# Designing a minibinder against the putative HNH nuclease YajD

The binder covers a mostly helical surface of YajD, a putative HNH nuclease from Alphaproteobacteria. One stretch of this surface is rich in arginine and lysine, while another mixes small residues with histidines, arginines and a tryptophan.

The target sequence, possibly one domain of the protein: MRKLCAAPGCEDVAAPGKARCPDHQDDQDRRRAARKAAAQATPHAAAARALYADPRWTAAARRFLERHPLCVDCGELGVVEPATDVDHVVPHKGDRQLFWDRSNWQPLCHRCHSRKTAREVWHAHRG

The starting binder, with 65 residues and three helices: DDEMYEFFYEAKQLFEEEDDIAVIKEEIKDIFEELIENHGHSGYFGGYDLEDFLEFLLEFAEEER

Computed backbone of the complex, before any changes:
């Protein structure tokens, strides 16, 4: 069964393994590349990359999780879940002081960490 | 995590560009599959399957609309 192009009003057959016909898929690929570049160019992204690249971060985060092995957000729901991520309670936004402030760290499982990050992104860009 | 922030930023932009939910789902599917290929993990998102993750994102989009 042939899959039709997902572009509004297009009746062409989608390219194999793609959502759109070749022309609309090329257009969508360009749009996605632009979105990806914009995400990487945010003012916080470069500063954050530098902070996470510090080799002391990985070691410090590991030690923190050894001492705080359970996800605090799951714990609030009565669920015992191992923490795998160190989350910054107040988003550091590239600020070195907030990044290294141990009182601003909390242990989260990756699911809870992802949910918090989504909320931060969604509410941060109201322009 | 820097990559997580970038992913959700890209997803939010997609929701702002597109009105058709079916198109949005296909694009998020492509982004999600690329992340799994690049990082080797469905575990990158805590073991979510794609359908659960899409449902989660759609709920956030509805909160903002």
């Amino acid at each position: 069964m042939r899959k039709l192009c997902a572009a509004p009003g297009c009746e062409d057959v989608a390219a194999p393994g793609k959502a759109r016909c070749p022309d609309h898929q090329d257009d969508q690929d360009r749009r996605r590349a632009a979105r990806k570049a914009a995400a990487q160019a945010t003012p916080h992204a470069a500063a954050a990359r530098a902070l996470y690249a510090d080799p002391r971060w990985t070691a410090a985060a590991r030690r923190f999780l050894e001492r705080h092995p359970l996800c605090v957000d799951c714990g609030e729901l009565g669920v015992v879940e191992p923490a795998t991520d160190v989350d910054h309670v107040v988003p550091h936004k590239g600020d070195r002081q907030l990044f290294w402030d141990r009182s601003n760290w909390q242990p989260l499982c990756h699911r809870c960490h992802s949910r918090k990050t989504a909320r931060e992104v969604w509410h941060a860009h109201r322009g | 995590d820097d990559e997580m922030y970038e992913f959700f930023y890209e997803a939010k932009q997609l929701f702002e560009e597109e009105d058709d939910i079916a198109v949005i789902k296909e694009e998020i599917k492509d982004i999600f599959e690329e992340l799994i290929e690049n990082h080797g993990h469905s575990g990158y998102f805590g073991g979510y399957d794609l359908e659960d993750f899409l449902e989660f994102l759609l709920e956030f989009a509805e909160e903002e609309r």

All structures and changes in binding here are predicted rather than measured. Each round makes substitutions in the current lead, the best binder so far, and they are kept only if the variant outranks it.

## Round 1: Glu6 to Arg, Phe8 to Ala, Tyr44 to Trp

As a result of these substitutions, predicted affinity is lost. The variant cannot be placed reliably on the target. Glu6 originally pairs with the target's Arg49, and Phe8 covers its Ser114, Thr117, Ala118 and Val121, so charge repulsion and lost packing are both plausible causes. Tyr44 starts without a stable contact.

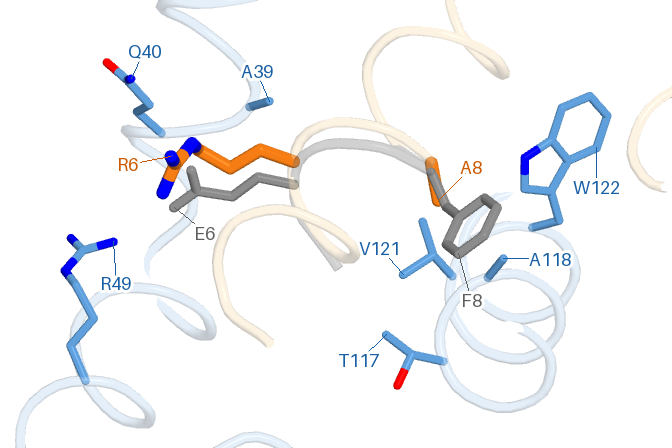
Phe8 to Ala and Glu6 to Arg near target Arg49, Thr117 and Val121, with old side chains gray, new ones orange and target residues blue. Only one of the repeated predictions is pictured each time, with dashes for its possible hydrogen bonds; the text counts only contacts that most of the models share.

## Round 2: Leu14 to Glu, Glu64 to Asp

Against the current lead, this variant loses on predicted affinity. Again no dependable complex emerges. In the lead, Leu14 rests on the target's Arg35, and Glu64 reaches its Trp122, His123 and Arg126. Glutamate offers less nonpolar surface than leucine, and aspartate has a shorter reach, but either explanation is tentative.

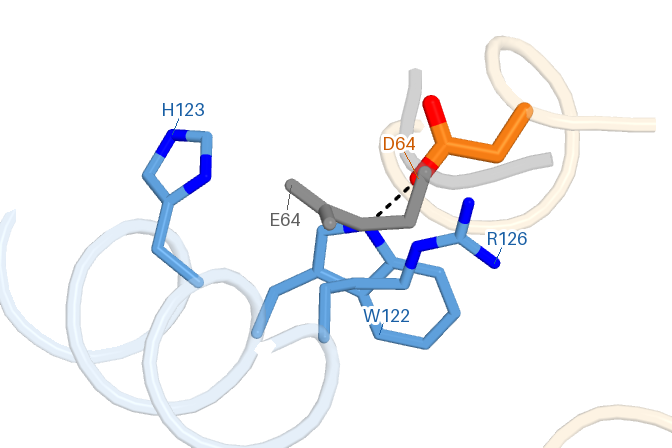
Glu64 to Asp beside target Trp122, His123 and Arg126.

## Round 3: Asp2 to Tyr, Met4 to Leu

This pair is thought to leave the binder better able to bind the target. Asp2 touches only the target's Tyr52, whereas Tyr2 also covers Ala45 and Ala48, small residues that leave room for a ring. Leu4 keeps methionine's contacts with target Ser114 and Thr117 but releases His113. Wider nonpolar packing may explain the gain, and both substitutions enter the lead.

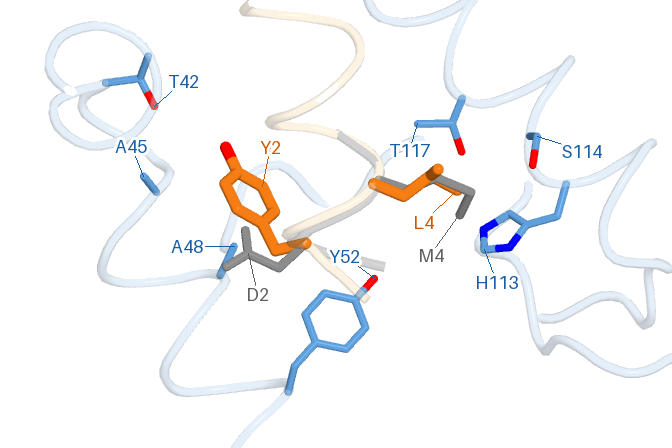
Asp2 to Tyr and Met4 to Leu near target Ala45, Ala48, Tyr52, Ser114 and Thr117.

## Round 4: Asp1 to Ser, Phe60 to Ala

Introducing these substitutions decreases predicted affinity. Phe60 spans the target's Arg115, Ala118, Arg119 and Trp122, of which alanine retains only Trp122. Position 1 merely grazes the target either way, so the missing ring is the likelier cause in this setting.

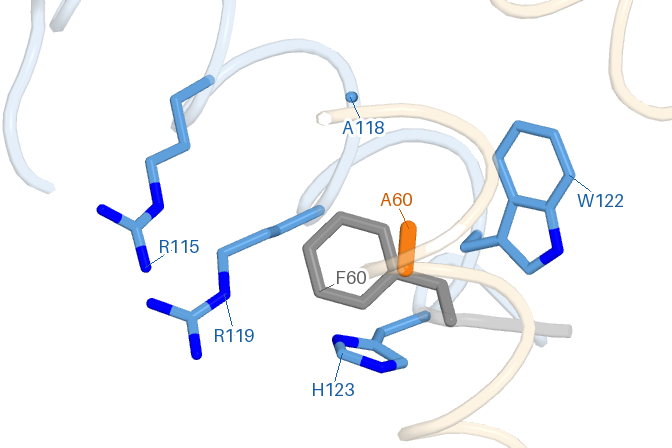
Phe60 to Ala beside target Arg115, Ala118, Arg119 and Trp122.

## Round 5: Asp1 to Tyr, Glu34 to Arg

With these substitutions, computed affinity is lost. Glu34 forms salt bridges with the target's Arg32 and Lys36, while arginine puts a positive charge near that lysine, probably causing repulsion. The binder's Glu10 also loses target Arg32. Tyr1, like the aspartate before it, only brushes the surface.

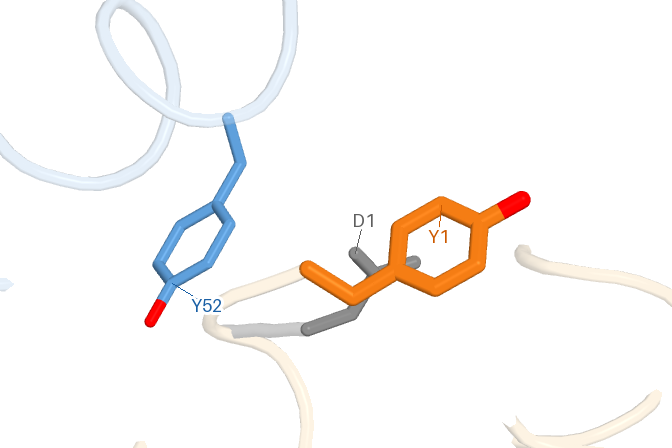
Asp1 to Tyr near target Tyr52.

## Round 6: Tyr48 to Phe, Glu64 to Tyr

Against the current lead, this variant loses heavily on predicted affinity. The ring at binder position 48, now without its hydroxyl, moves from the target's His110 and Ser114 to Arg111. Tyr64 lies against target His123 and Arg126, giving up glutamate's hydrogen bond to Trp122. The new packing seems a poor replacement for the old contacts.

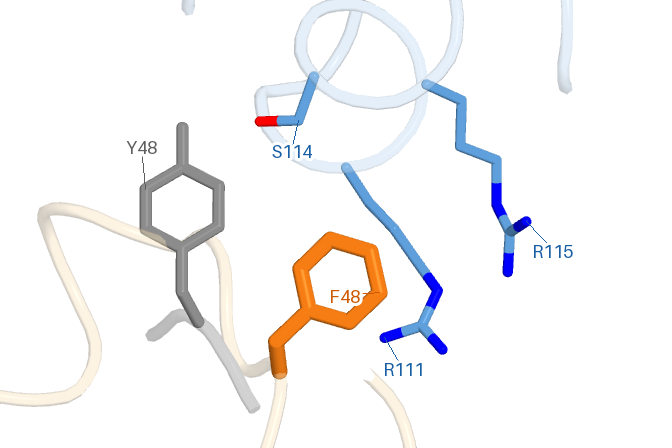
Tyr48 to Phe near target Arg111, Ser114 and Arg115, with the old binder overlaid on the new pose.

## Round 7: Leu4 to His, Leu14 to Ile, Phe60 to Leu

This variant is thought to be less able to bind the target. His4 hydrogen-bonds to the target's His110 and Ser114 but abandons Thr117. Ile14 still meets target Arg35, while Leu60 loses Arg115 and a backbone hydrogen bond to Trp122. New hydrogen bonds need not pay off, since polar groups must first shed water.

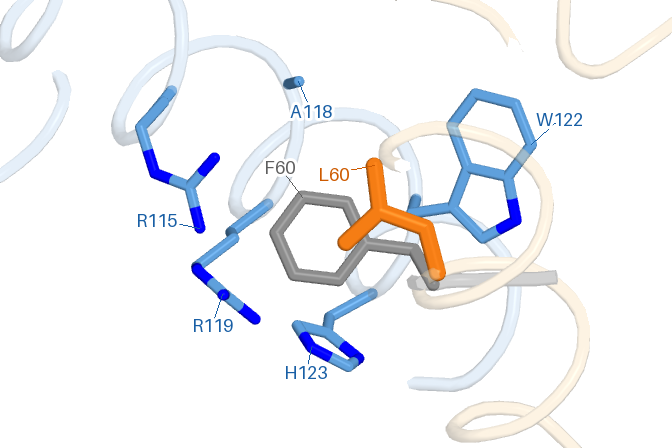
Phe60 to Leu beside target Arg115, Ala118, Arg119 and Trp122.

## Round 8: Phe8 to Arg, Phe60 to Leu

Introducing this pair sharply decreases predicted affinity. No reliable binding geometry remains. Leu60 was part of a milder loss in round 7, so suspicion falls on Arg8, which brings charge to the largely nonpolar patch around the target's Ala118 and Val121.

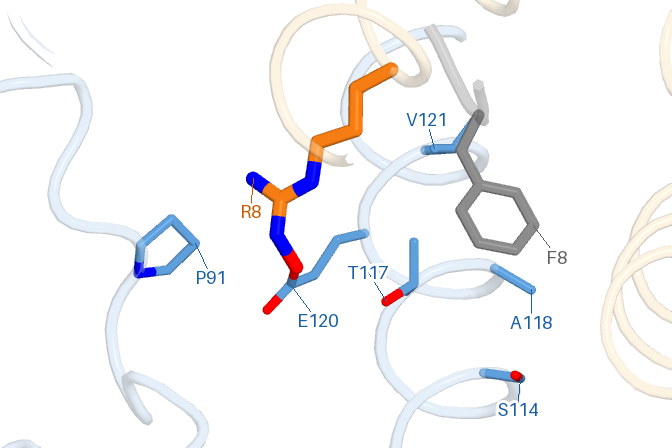
Phe8 to Arg near target Ser114, Thr117, Ala118 and Val121.

## Round 9: Gln13 to Leu, Glu64 to Ser

As a result of these substitutions, predicted affinity is gained. Leu13 rests on the target's Arg35, as glutamine does, and Ser64 keeps the hydrogen bond to its Trp122 while packing less. The contacts hardly explain the gain, although leucine may better suit arginine's hydrocarbon stem. Both substitutions are carried forward.

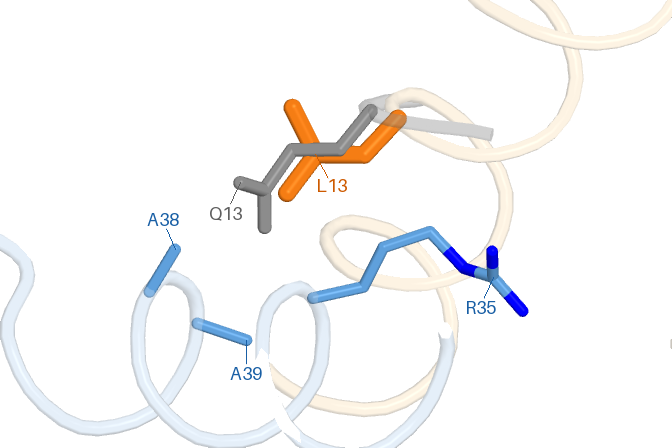
Gln13 to Leu beside target Arg35, Ala38 and Ala39.

## Round 10: Gly46 to Ser, Phe60 to Ala, Ala61 to Gln

Against the current lead, this variant wins on predicted affinity. Ala60 again retains only the target's Trp122, but Gln61 now packs and hydrogen-bonds there, where alanine hardly reached. The binder's Phe8 also gains that tryptophan, though Ser64 loses its bond to it. Ser46, like glycine, makes no lasting contact, while nearby binder Tyr44 engages target Asp85.

All three substitutions join the lead. Comparison with round 4 suggests that the value of Ala60 depends on the substitutions around it.

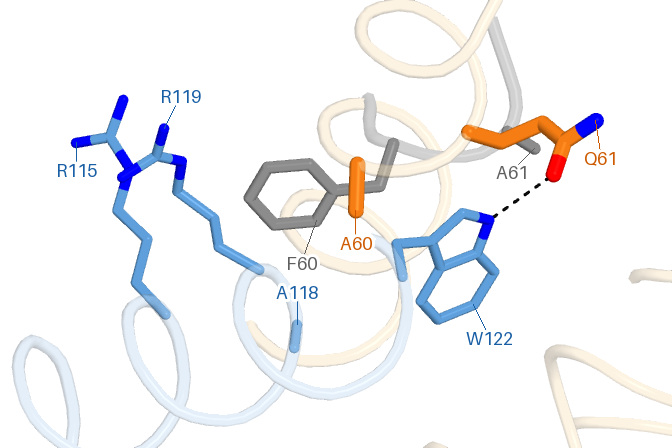
Phe60 to Ala and Ala61 to Gln near target Arg119 and Trp122.

## Round 11: Phe15 to Lys, Phe56 to Tyr

This pair is thought to leave the binder far less able to bind. Lys15 still touches the target's Trp122, but without an aromatic face. Tyr56 shifts from target Arg111, Ser114 and Arg115 to Ala118 and Arg119, hydrogen-bonding to the latter. The binder's Phe8 and Tyr44 lose their recent gains, suggesting a wider disturbance.

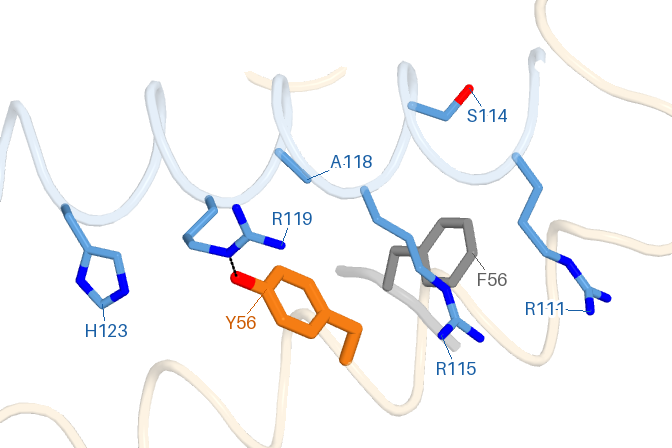
Phe56 to Tyr among target Arg111, Ser114, Arg115, Ala118 and Arg119.

## Round 12: Glu10 to Gln, Phe56 to Thr

Introducing these substitutions greatly decreases predicted affinity. Gln10 still packs on the target's Arg35 and Lys36 but, being neutral, forfeits the salt bridge to Arg32. The smaller Thr56 no longer reaches target Arg111. Both losses could contribute.

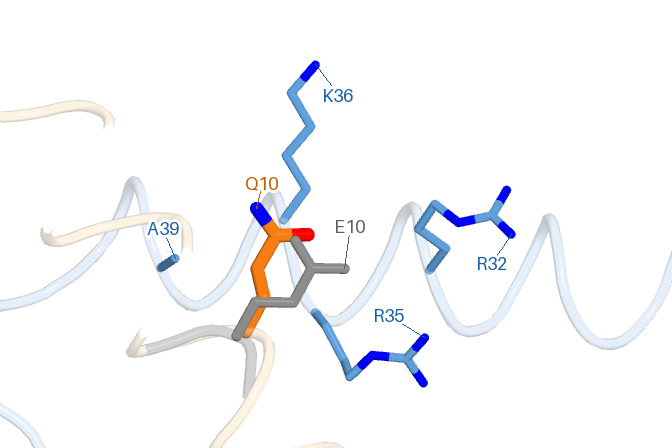
Glu10 to Gln beside target Arg32, Arg35 and Lys36.

## Round 13: Asp1 to Ser, Glu6 to Leu, Leu14 to Val

With these substitutions, modelled affinity is lost. In the current lead, Asp1 hydrogen-bonds to the target's Tyr52 and His113, and serine keeps neither bond. Leu6 trades the salt bridge with target Arg49 for contact with Ala39, while Val14 stays on Arg35. The lost polar pairings are plausible causes.

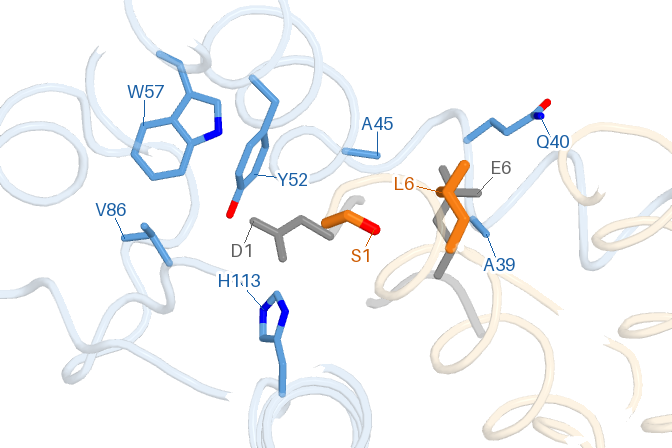
Glu6 to Leu and Asp1 to Ser near target Ala39, Gln40, Tyr52 and His113.

## Round 14: Glu10 to Gln, Phe15 to Leu, Gly40 to Glu

Against the current lead, this variant loses by a wide margin on predicted affinity. Gln10 again gives up the target's Arg32, as does the binder's Glu34. Leu15 remains on target Trp122 but cannot offer ring-to-ring packing. Binder position 40 makes no persistent contact before or after.

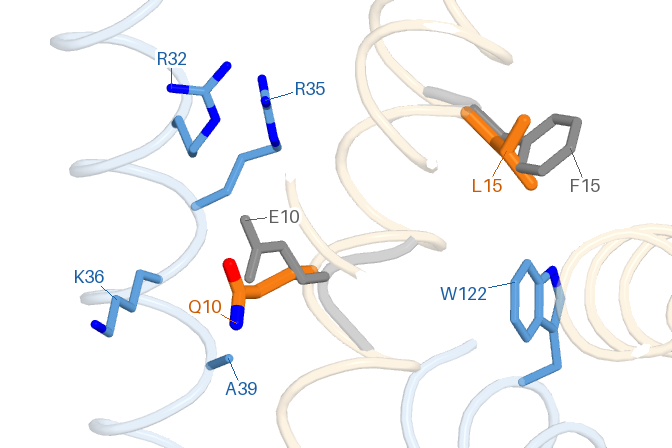
Glu10 to Gln and Phe15 to Leu with target Arg32, Arg35, Lys36 and Trp122.

## Round 15: Tyr5 to Glu, Leu14 to Val

This variant is thought to be much less able to bind. Tyr5 lies across the target's Thr117 and Val121, which glutamate scarcely touches. Val14 keeps target Arg35, so replacing a ring with a charge on this rather nonpolar surface is the likelier problem.

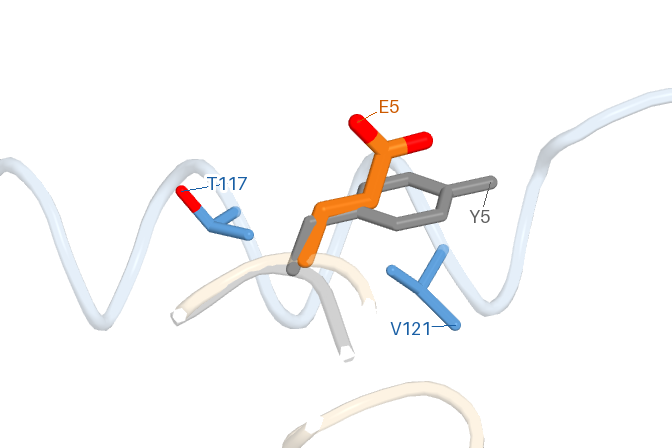
Tyr5 to Glu beside target Thr117 and Val121.

## Round 16: Ile31 to Phe, Glu34 to Tyr, Glu59 to Thr

Introducing these substitutions markedly decreases predicted affinity. Phe31 largely loses isoleucine's contact with the target's Arg32. Tyr34 gives up salt bridges to target Arg32 and Lys36, and Thr59 the one to Arg115. Neither finds a stable new partner, suggesting that this basic surface prefers acids.

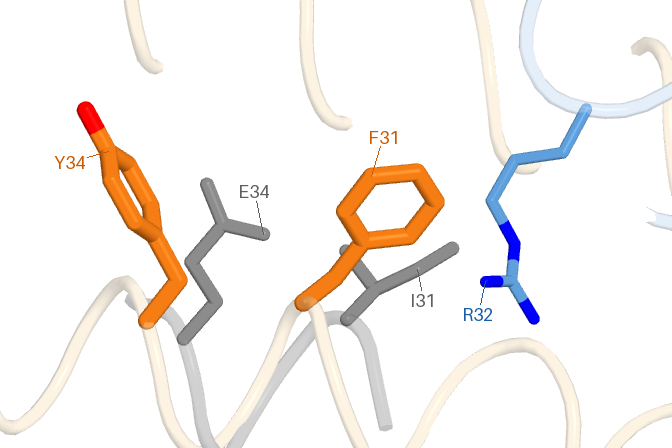
Glu34 to Tyr and Ile31 to Phe near target Arg32, with the old binder overlaid on the new pose.

## Round 17: Glu10 to Gln, Gly40 to Glu

As a result of this pair, predicted affinity is lost. The binder's Glu27 and Asp30 take over target Arg32 from positions 10 and 34, apparently without fully compensating. Glu40 again finds no steady partner. Round 14 differs only by Phe15 to Leu and falls further, which argues for keeping Phe15.

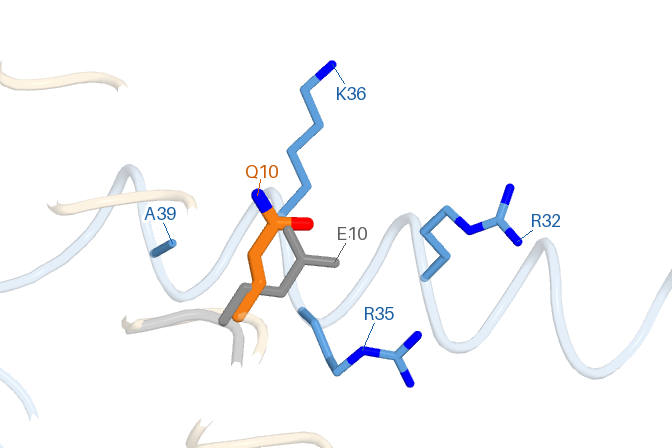
Glu10 to Gln beside target Arg32, Arg35 and Lys36.

## Round 18: Glu6 to Leu, Phe56 to Thr

Against the current lead, this variant loses badly on predicted affinity. Leu6 again sacrifices the salt bridge to the target's Arg49. Thr56 keeps only target Arg115, and the binder's Glu55 loses Arg111. Threonine is probably too small to replace a ring lying against arginines.

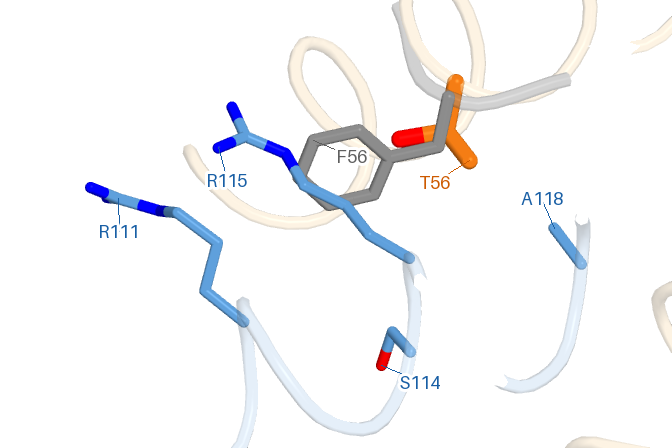
Phe56 to Thr beside target Arg111, Ser114 and Arg115.

## Round 19: Lys12 to Glu, Phe45 to Tyr

This pair is thought to leave the binder far less able to bind. Glu12 gains a hydrogen bond to the target's His125 and a salt bridge to Arg126, and Tyr45 settles on His110, which phenylalanine only skims. However, position 12 loses target Val121, and the binder's Phe8 and Gln61 loosen their hold on Trp122. These losses may outweigh the new contacts.

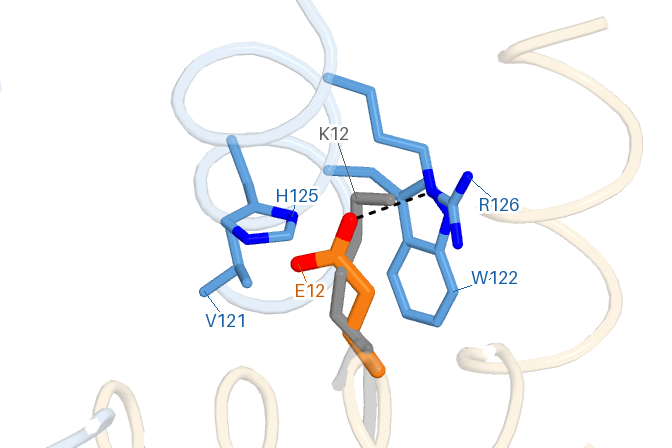
Lys12 to Glu beside target Val121, Trp122, His125 and Arg126.

## The final design

The best design is the lead from round 10: DYELYEFFYEAKLLFEEEDDIAVIKEEIKDIFEELIENHGHSGYFSGYDLEDFLEFLLEAQEESR

It carries Asp2 to Tyr, Met4 to Leu, Gln13 to Leu, Gly46 to Ser, Phe60 to Ala, Ala61 to Gln and Glu64 to Ser. Its interface is modelled with confidence, and its predicted affinity is far better than at the start.

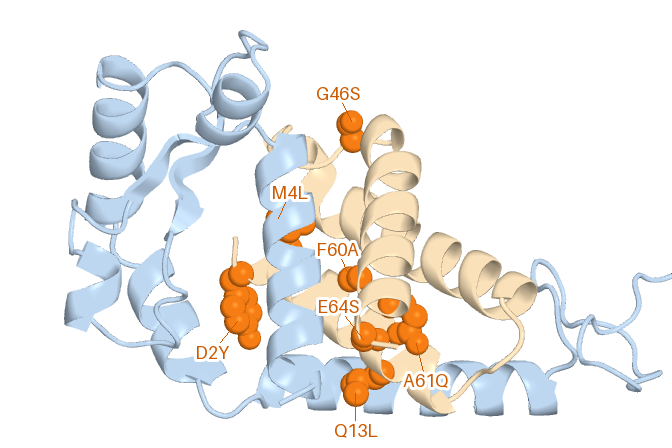
The final complex, with the target pale blue, the binder pale orange and side chains that differ from the start as orange spheres.

## What this target wants

The predictions favor aromatic binder residues along the target helix running from Arg111 to Trp122: Tyr5 and Phe8 over Thr117 and Val121, Phe15 on Trp122, and Phe56 against Arg111 and Arg115. The binder's Lys12 and Gln61 also flank that tryptophan, its Tyr2 covers target Ala45 and Ala48, and its Leu13 and Leu14 rest on target Arg35.

They also favor acids facing the target's positive charges: Glu6 for Arg49, Glu10 for Arg32, Glu34 for Arg32 and Lys36, and Glu59 for Arg115.

Because substitutions come in groups, single positions are judged mostly by inference. Still, the predictions argue against neutralizing or reversing those acids, shrinking the rings or placing charges at binder positions 5, 8, 15 and 56, and buying new polar contacts at the cost of established packing.